The target is a nuclease from Cyanophyceae.

Target sequence: MRMNPQSADLLTQLQAATAGLLWLSEMDAPFQVKHWSYPADTPLTTEALLQLTKQPPNALVKALAVDDFFAGATEDQDWFGEEEKAIAARYRELVALLKQHLSDLTVYQVGEVTLDIYVVGRTPEGELVGLATQASET

Starting nanobody, numbered sequentially along the chain: QVQLQESGGGLVQAGGSLRLSCAVSGISLGRGILYWYRQAPGKQRELVAIIGVKGETEYADSAKGRFTISRDNTKNTVYLQMDNLKPEDTAVYYCNAKRFFRDYWGQGTQVTVSS

Here is the predicted structure of the unmutated complex.
């Protein structure tokens, strides 16, 4: 079904906020902006998440608060130069944008060594919107 | 998991040379800033040398002209060549890799310079 205009504006803002931004782990991965088709008044279960993301139904799923997932990326460290400070500022703006437009924000990590990561929230209209990225943590 | 393993330390007479190596696994060095630090007994850990992503180097005043940091991204290894060693260079030397908010340390290797 067609997305309402306010959600389309949010997707555009999220695309701009994540352009060129990489989630850094033992691999580097870009963010992809996502909209998932799911009933507005139905709580998102692990089983539904795995189906929506086309993951194996028996995949391990770990849920995190959005602030916990991004905590390292949003704080300046003593060793940061100007490039790192600018990246941290982009992450602070991204988290603020997510919180401004989405409720029930949750980060789902799917897998064990290679993680597919989904930041998922709901628009005021009940649509599921968020981000996908990857990490590797051997 | 990310691991940093130093080697090449030992006992050397003043005026001698040592080459320290730090083998890095679990991340690619090509995107990290790499550091050597040292800590003598009873002293604070101090920076010795930095090598940046593009190969740019910086040295502590105590190391300038005597020490050379280098990296081999194909072997995922960073080196510290130490020439004209002095007793005051005696310390545990640590390899450190930083990528954005990620901060990884090795266990250290002992360097002892006798007079």
């Amino acid at each position: 079904m067609r997305m309402n205009p306010q959600s389309a504006d949010l997707l555009t803002q999220l695309q701009a906020a994540t352009a060129g931004l990489l989630w850094l782990s033992e691999m580097d991965a870009p963010f992809q902006v996502k909209h998932w088709s799911y009933p507005a008044d139905t709580p998102l279960t692990t089983e539904a998440l795995l189906q929506l993301t086309k993951q194996p139904p028996n995949a391990l799923v770990k849920a995190l608060a959005v602030d916990d997932f991004f905590a390292g990326a949003t704080e300046d460290q003593d060793w940061f130069g100007e490039e790192e400070k600018a990246i941290a500022a982009r992450y602070r703006e991204l988290v603020a944008l997510l919180k401004q437009h989405l409720s029930d924000l949750t980060v789902y990590q799917v897998g064990e060594v290679t993680l597919d990561i989904y930041v998922v929230g709901r628009t005021p209209e009940g649509e599921l919107v968020g981000l996908a990225t990857q990490a590797s943590e051997t | 998991q990310v691991q940093l393993q130093e080697s090449g330390g030992g006992l050397v007479q003043a005026g001698g040379s040592l080459r320290l190596s730090c083998a890095v696994s679990g991340i690619s060095l090509g995107r990290g800033i790499l550091y050597w630090y040292r800590q003598a007994p009873g002293k604070q850990r101090e920076l010795v040398a930095i090598i940046g992503v593009k190969g740019e180097t910086e040295y502590a005043d105590s190391a300038k002209g005597r020490f050379t940091i280098s990296r081999d991204n194909t072997k995922n290894t960073v080196y510290l060549q130490m020439d004209n060693l002095k007793p005051e260079d005696t310390a545990v030397y640590y390899c450190n890799a930083k990528r954005f908010f990620r901060d990884y340390w090795g266990q250290g290797t002992q360097v002892t310079v006798s007079s």

All structures and binding effects described here are inferred by computation rather than observed.

## Round 1: position 101

The first replacement is F to W at position 101, in the binder's CDR3, where phenylalanine rests against target W23, G72 and A73. Introduce it and what you get is no real shift in predicted binding. The larger ring also reaches target L24 and Y91, but binder F100 gains E83 while losing A73, F80 and A88, so the changes may cancel. The starting design remains the parent sequence.

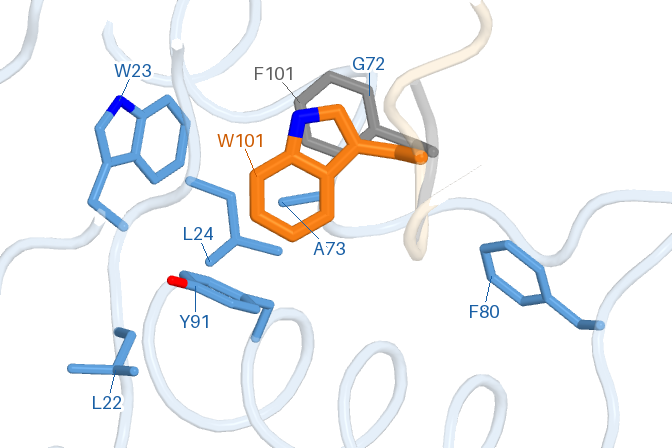
F to W at position 101 near target W23, L24 and Y91, with the old side chain gray, the new one orange and target residues blue. The close-ups each come from a single predicted structure, whose polar contacts are dashed; the discussion ignores those that don't recur across predictions.

## Round 2: positions 98 and 101

Next come K to F at position 98, which lies against target W79, and F to I at position 101, beside target W23, G72 and A73. The binder with both should bind far less avidly than the parent sequence. No reliable pose emerges, so the cause is unclear, and both are dropped.

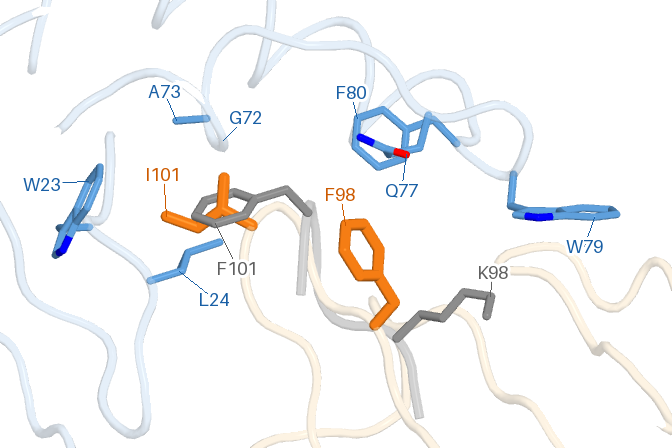
K to F at position 98 and F to I at position 101, near target W23, G72 and W79.

## Round 3: position 100

The replacement is F to L at position 100. The phenylalanine sits among target L24, A73, F80, E84, I87, A88 and Y91, with a backbone hydrogen bond to W79. Once leucine is in, the binder is expected to grip much more loosely. The model cannot place it with confidence, leaving no contacts to explain why. F100 stays.

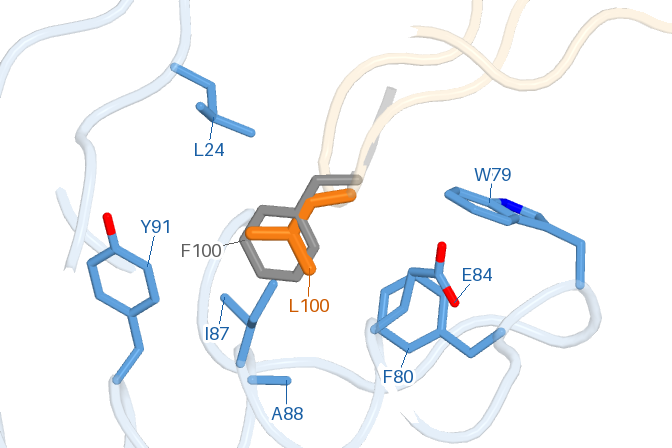
F to L at position 100, near target L24, F80 and I87.

## Round 4: positions 26 and 99

G to P at position 26 alters a CDR1 residue that grazes target E26, and R to E at position 99 alters a salt-bridge partner of target D28. Placed in the parent sequence, the pair shifts predicted binding very unfavorably. The pose is uncertain. Glutamate may repel D28, although proline could also strain the loop. Neither is kept.

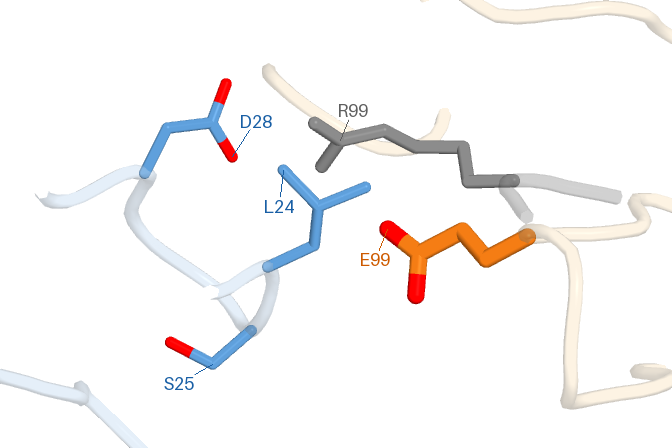
R to E at position 99 near target D28, with the variant laid onto the earlier design's pose.

## Round 5: positions 31, 100 and 102

This round combines R to L at position 31, F to I at position 100 and R to W at position 102. The old residues respectively pair with target D28, nestle by L24 and I87, and hydrogen-bond to the L24 backbone. The combination yields a binder predicted to grip far less firmly. With no trustworthy pose, the cause stays open, and the parent sequence stands.

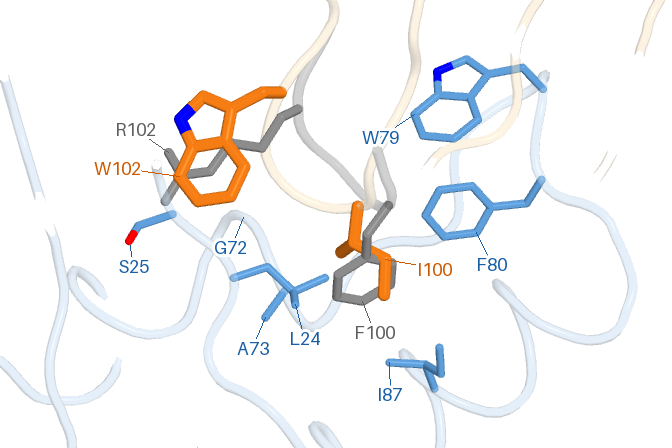
F to I at position 100 and R to W at position 102, near target L24, S25 and I87.

## Round 6: positions 98 and 102

The replacements are K to Y at position 98, against target W79, and R to Y at position 102, which hydrogen-bonds to the backbone of target L24. Introduce them and what you get is a steep decline in predicted binding. No dependable complex shows which tyrosine is responsible, and both are discarded.

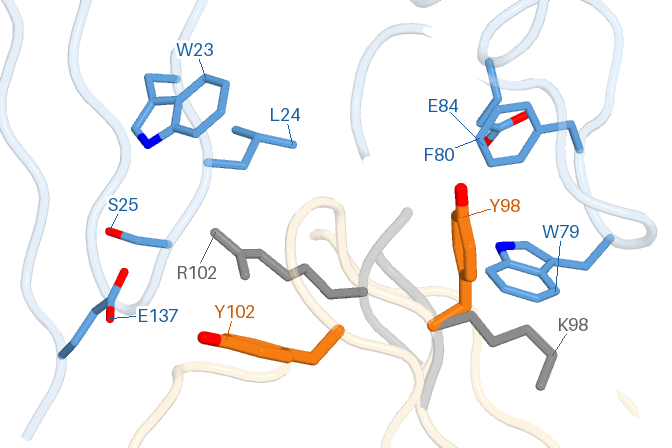
K to Y at position 98 and R to Y at position 102 near target W79 and L24, with the variant laid onto the earlier design's pose.

## Round 7: positions 101 and 102

F to W at position 101, beside target W23, G72 and A73, returns with R to L at position 102, the partner of the target's L24 backbone. The binder with both should bind more avidly than the parent sequence. W101 and F100 rearrange their contacts as in round 1, while L102 lies against target L24 and S25. Tryptophan alone was neutral, so leucine appears to make the difference, at least alongside W101, perhaps by covering nonpolar surface. This variant becomes the parent sequence.

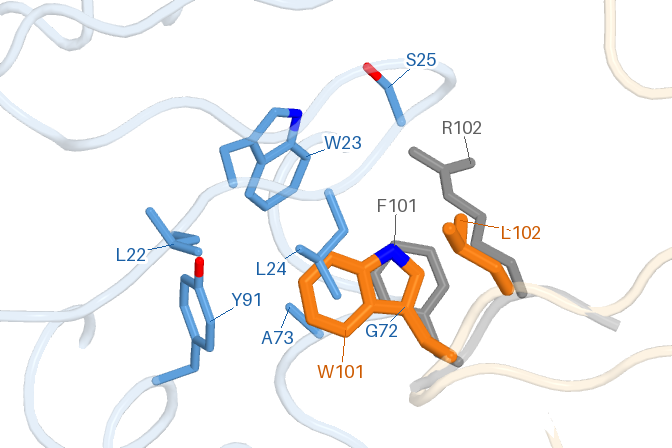
F to W at position 101 and R to L at position 102, near target W23, L24, S25 and Y91.

## Round 8: positions 98, 101 and 102

Here we have K to V at position 98, W to F at position 101 and L to T at position 102. The old residues cover target W79, the patch from W23 to Y91, and L24 with S25, respectively. Once these are made, the binder is expected to grip far more loosely. Every new side chain is smaller, which may cost packing, but no credible pose confirms this. None carries forward.

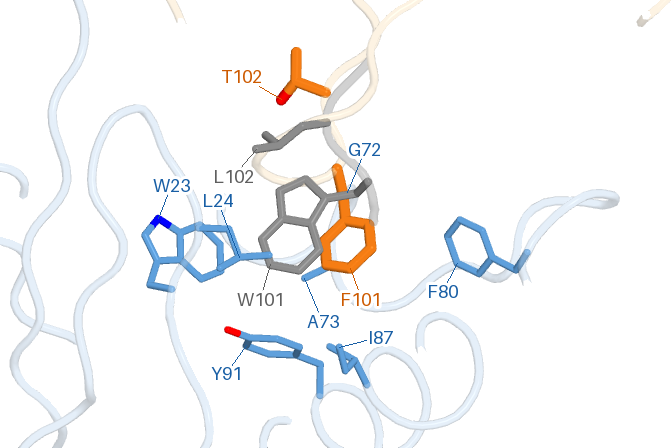
W to F at position 101 and L to T at position 102, near target W23, L24 and Y91.

## Round 9: positions 99 and 102

R to K at position 99 changes a salt-bridge partner of target D28, and L to Y at position 102 changes the residue against target L24 and S25. In the parent sequence, they shift modelled binding sharply for the worse. K99 keeps the salt bridge, and Y102 touches L24 and hydrogen-bonds to its backbone. Contacts from position 102 to S25 and from F100 to target E83 disappear, which hardly explains so large a drop. Both replacements are set aside.

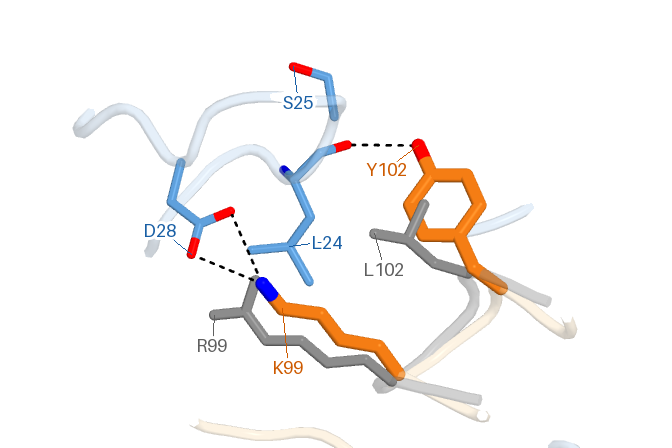
R to K at position 99 and L to Y at position 102, near target L24, S25 and D28.

## Round 10: positions 26, 31 and 98

The replacements are G to K at position 26, R to H at position 31 and K to M at position 98. G26 skims target E26, R31 has no stable partner in this parent sequence, and K98 leans on target W79. The set yields a binder predicted to hold on much less firmly. H31 reaches target E83 and E84, and M98 and binder I33 touch W79. However, binder Q1 and F100 lose their backbone hydrogen bonds to target E26 and W79, suggesting a less favorable seating. The parent sequence is unchanged.

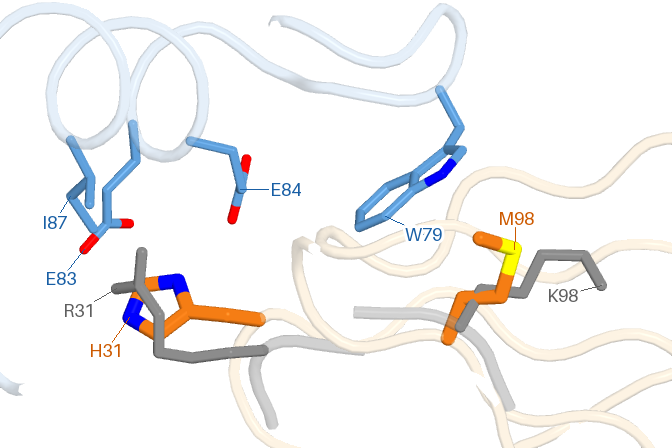
R to H at position 31 and K to M at position 98 near target W79, E83 and E84, with the old binder laid onto the new pose.

## Round 11: position 100

Now consider F to Q at position 100, where the ring touches target L24, E83, E84 and I87 and the backbone hydrogen-bonds to W79. Introduce it and what you get is an improvement in predicted binding. Glutamine keeps L24, E84 and I87, gives up E83 and W79, and hydrogen-bonds to the E84 backbone. Binder W101 gains a hydrogen bond to the L24 backbone, and I33 meets W79 as D103 leaves it. An amide on a short nonpolar stem probably suits this partly polar site. Q100 joins the parent sequence.

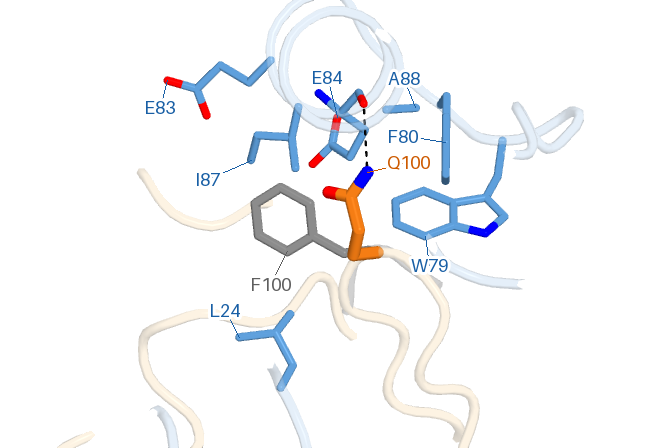
F to Q at position 100, near target L24, E84 and I87.

## Round 12: position 33

I to V at position 33 shortens a CDR1 side chain resting on target W79. The binder with valine should bind about as avidly as the parent sequence. Valine still reaches W79, so the extra carbon seems dispensable. I33 is retained.

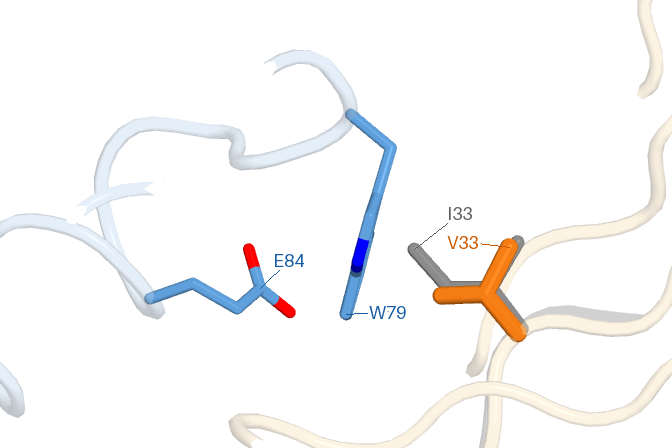
I to V at position 33, near target W79 and E84.

## Round 13: positions 31, 58 and 100

This round joins R to L at position 31, E to K at position 58 and Q to L at position 100. R31 again pairs with target D28, E58 in CDR2 has no steady contact, and Q100 sits by target L24 and I87 while hydrogen-bonding to E84. Once these are made, the binder is predicted to grip more loosely. L100 preserves the packing, but the salt bridge and E84 hydrogen bond vanish, as do the I33 contact with target W79 and the W101 bond to target L24. Lost polar contacts are a plausible cause, though no replacement is isolated. All are dropped.

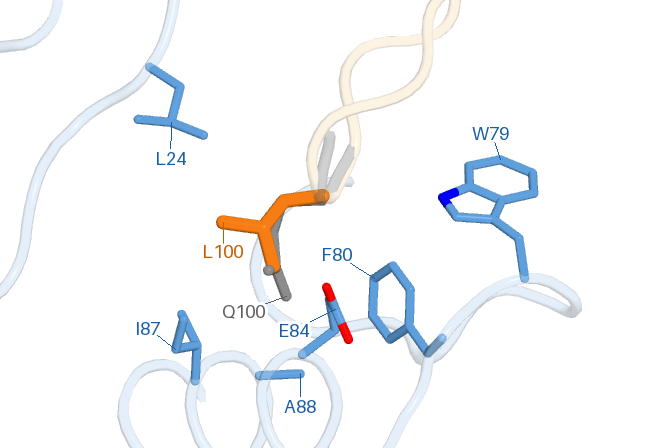
Q to L at position 100, near target L24, E84 and I87.

## Round 14: positions 28, 32 and 53

The replacements are S to T at position 28 and G to F at position 32, in CDR1, and V to K at position 53, in CDR2. None of the old residues steadily touches the target. Placed in the parent sequence, they shift predicted binding favorably. K53 forms a salt bridge with target E83, while T28 and F32 make no lasting contact. The charge pair may explain the gain, but effects on loop shape cannot be excluded. All three enter the parent sequence.

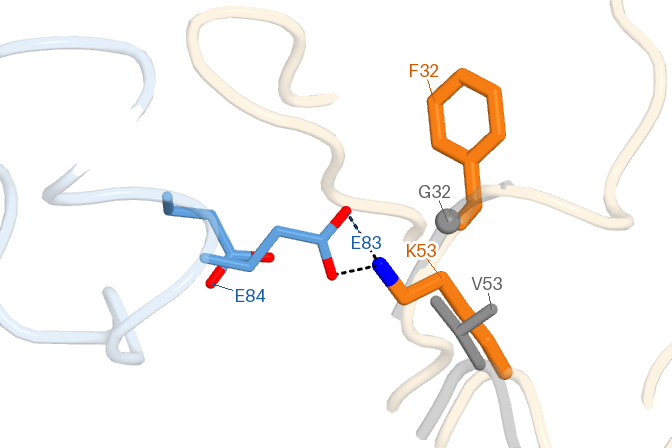
V to K at position 53 and G to F at position 32, near target E83 and E84.

## Round 15: position 98

K to Y at position 98, against target W79, is now made alone. It yields a binder expected to grip far less firmly. Tyrosine touches and hydrogen-bonds to W79, while binder R31 loses its salt bridge to target D28. These contacts do not fully explain the fall. Lysine's positive charge may matter near this aromatic ring and acidic surface, since every variant lacking it fares badly. K98 stays.

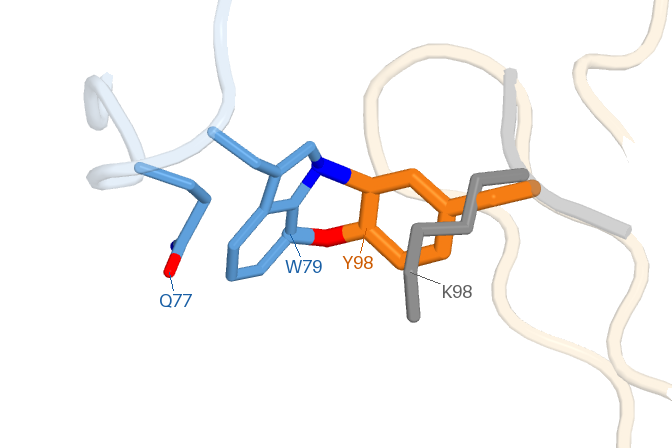
K to Y at position 98, near target Q77 and W79.

## Round 16: position 104

Y to S at position 104 removes a CDR3 ring that only brushes target S25. Introduce it and what you get is essentially no shift in predicted binding. Serine makes no steady contact, and binder R31 again loses target D28, suggesting that neither the ring nor that salt bridge is essential. The parent sequence keeps Y104.

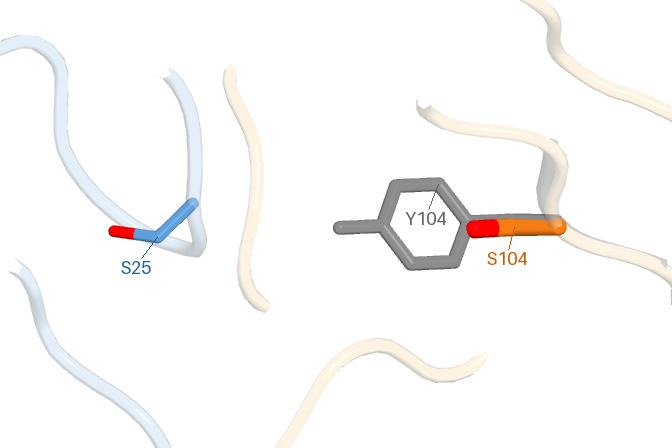
Y to S at position 104, near target S25.

## Round 17: positions 35 and 99

Y to I at position 35 alters a residue grazing target W79, and R to G at position 99 removes a side chain that lies on target L24 and pairs with D28. The binder with both should bind less avidly than the parent sequence. I35 has no stable contact, and G99 merely skims W79. Losing arginine's charge and packing is a likely cause, though position 35 may contribute. Neither is kept.

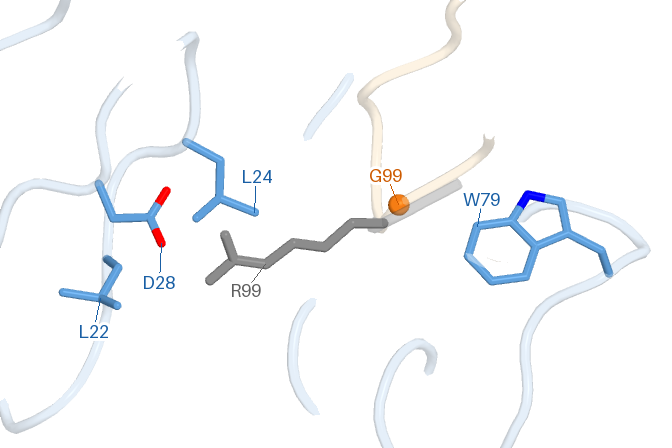
R to G at position 99, near target L24, D28 and W79.

## What the target wants

The best design is the one from round 14, carrying T28, F32, K53, Q100, W101 and L102. It is predicted to bind far better than the start, with a confidently modelled interface.

Final sequence: QVQLQESGGGLVQAGGSLRLSCAVSGITLGRFILYWYRQAPGKQRELVAIIGKKGETEYADSAKGRFTISRDNTKNTVYLQMDNLKPEDTAVYYCNAKRQWLDYWGQGTQVTVSS

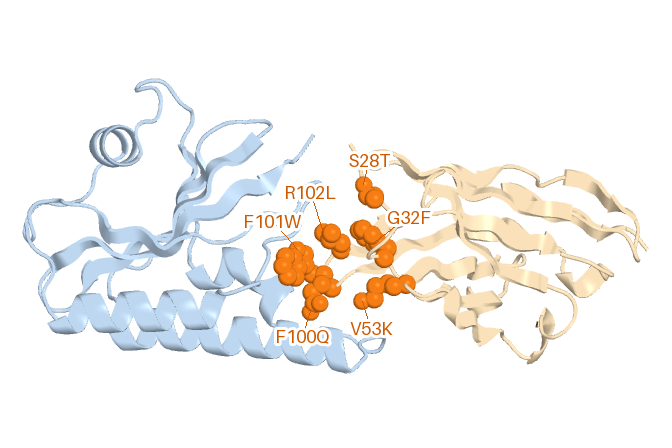
The whole final complex, with the target pale blue, the binder pale orange and side chains that differ from the start as orange spheres.

The predictions favor an interface carried by binder positions 98 to 102. They prefer lysine at 98 against target W79, arginine at 99 facing D28, and glutamine at 100, which combines packing with a hydrogen bond to the E84 backbone. Position 101 suits an aromatic ring by target W23, G72 and A73, and position 102 suits leucine against L24.

Around this core, the models favor positive charge facing acidic target residues, with K53 at E83 and, less critically, R31 at D28. Binder Q1 and V2 add contacts with target T138 and E26. Position 33 accepts isoleucine or valine against W79, and position 104 tolerates serine.

The predictions argue against tyrosine at 98 and leucine at 100, each costly on its own. Other replacements at 98 and 99, isoleucine at 100 or 101, and aromatic residues at 102 also look unfavorable, although that evidence comes only from combined replacements.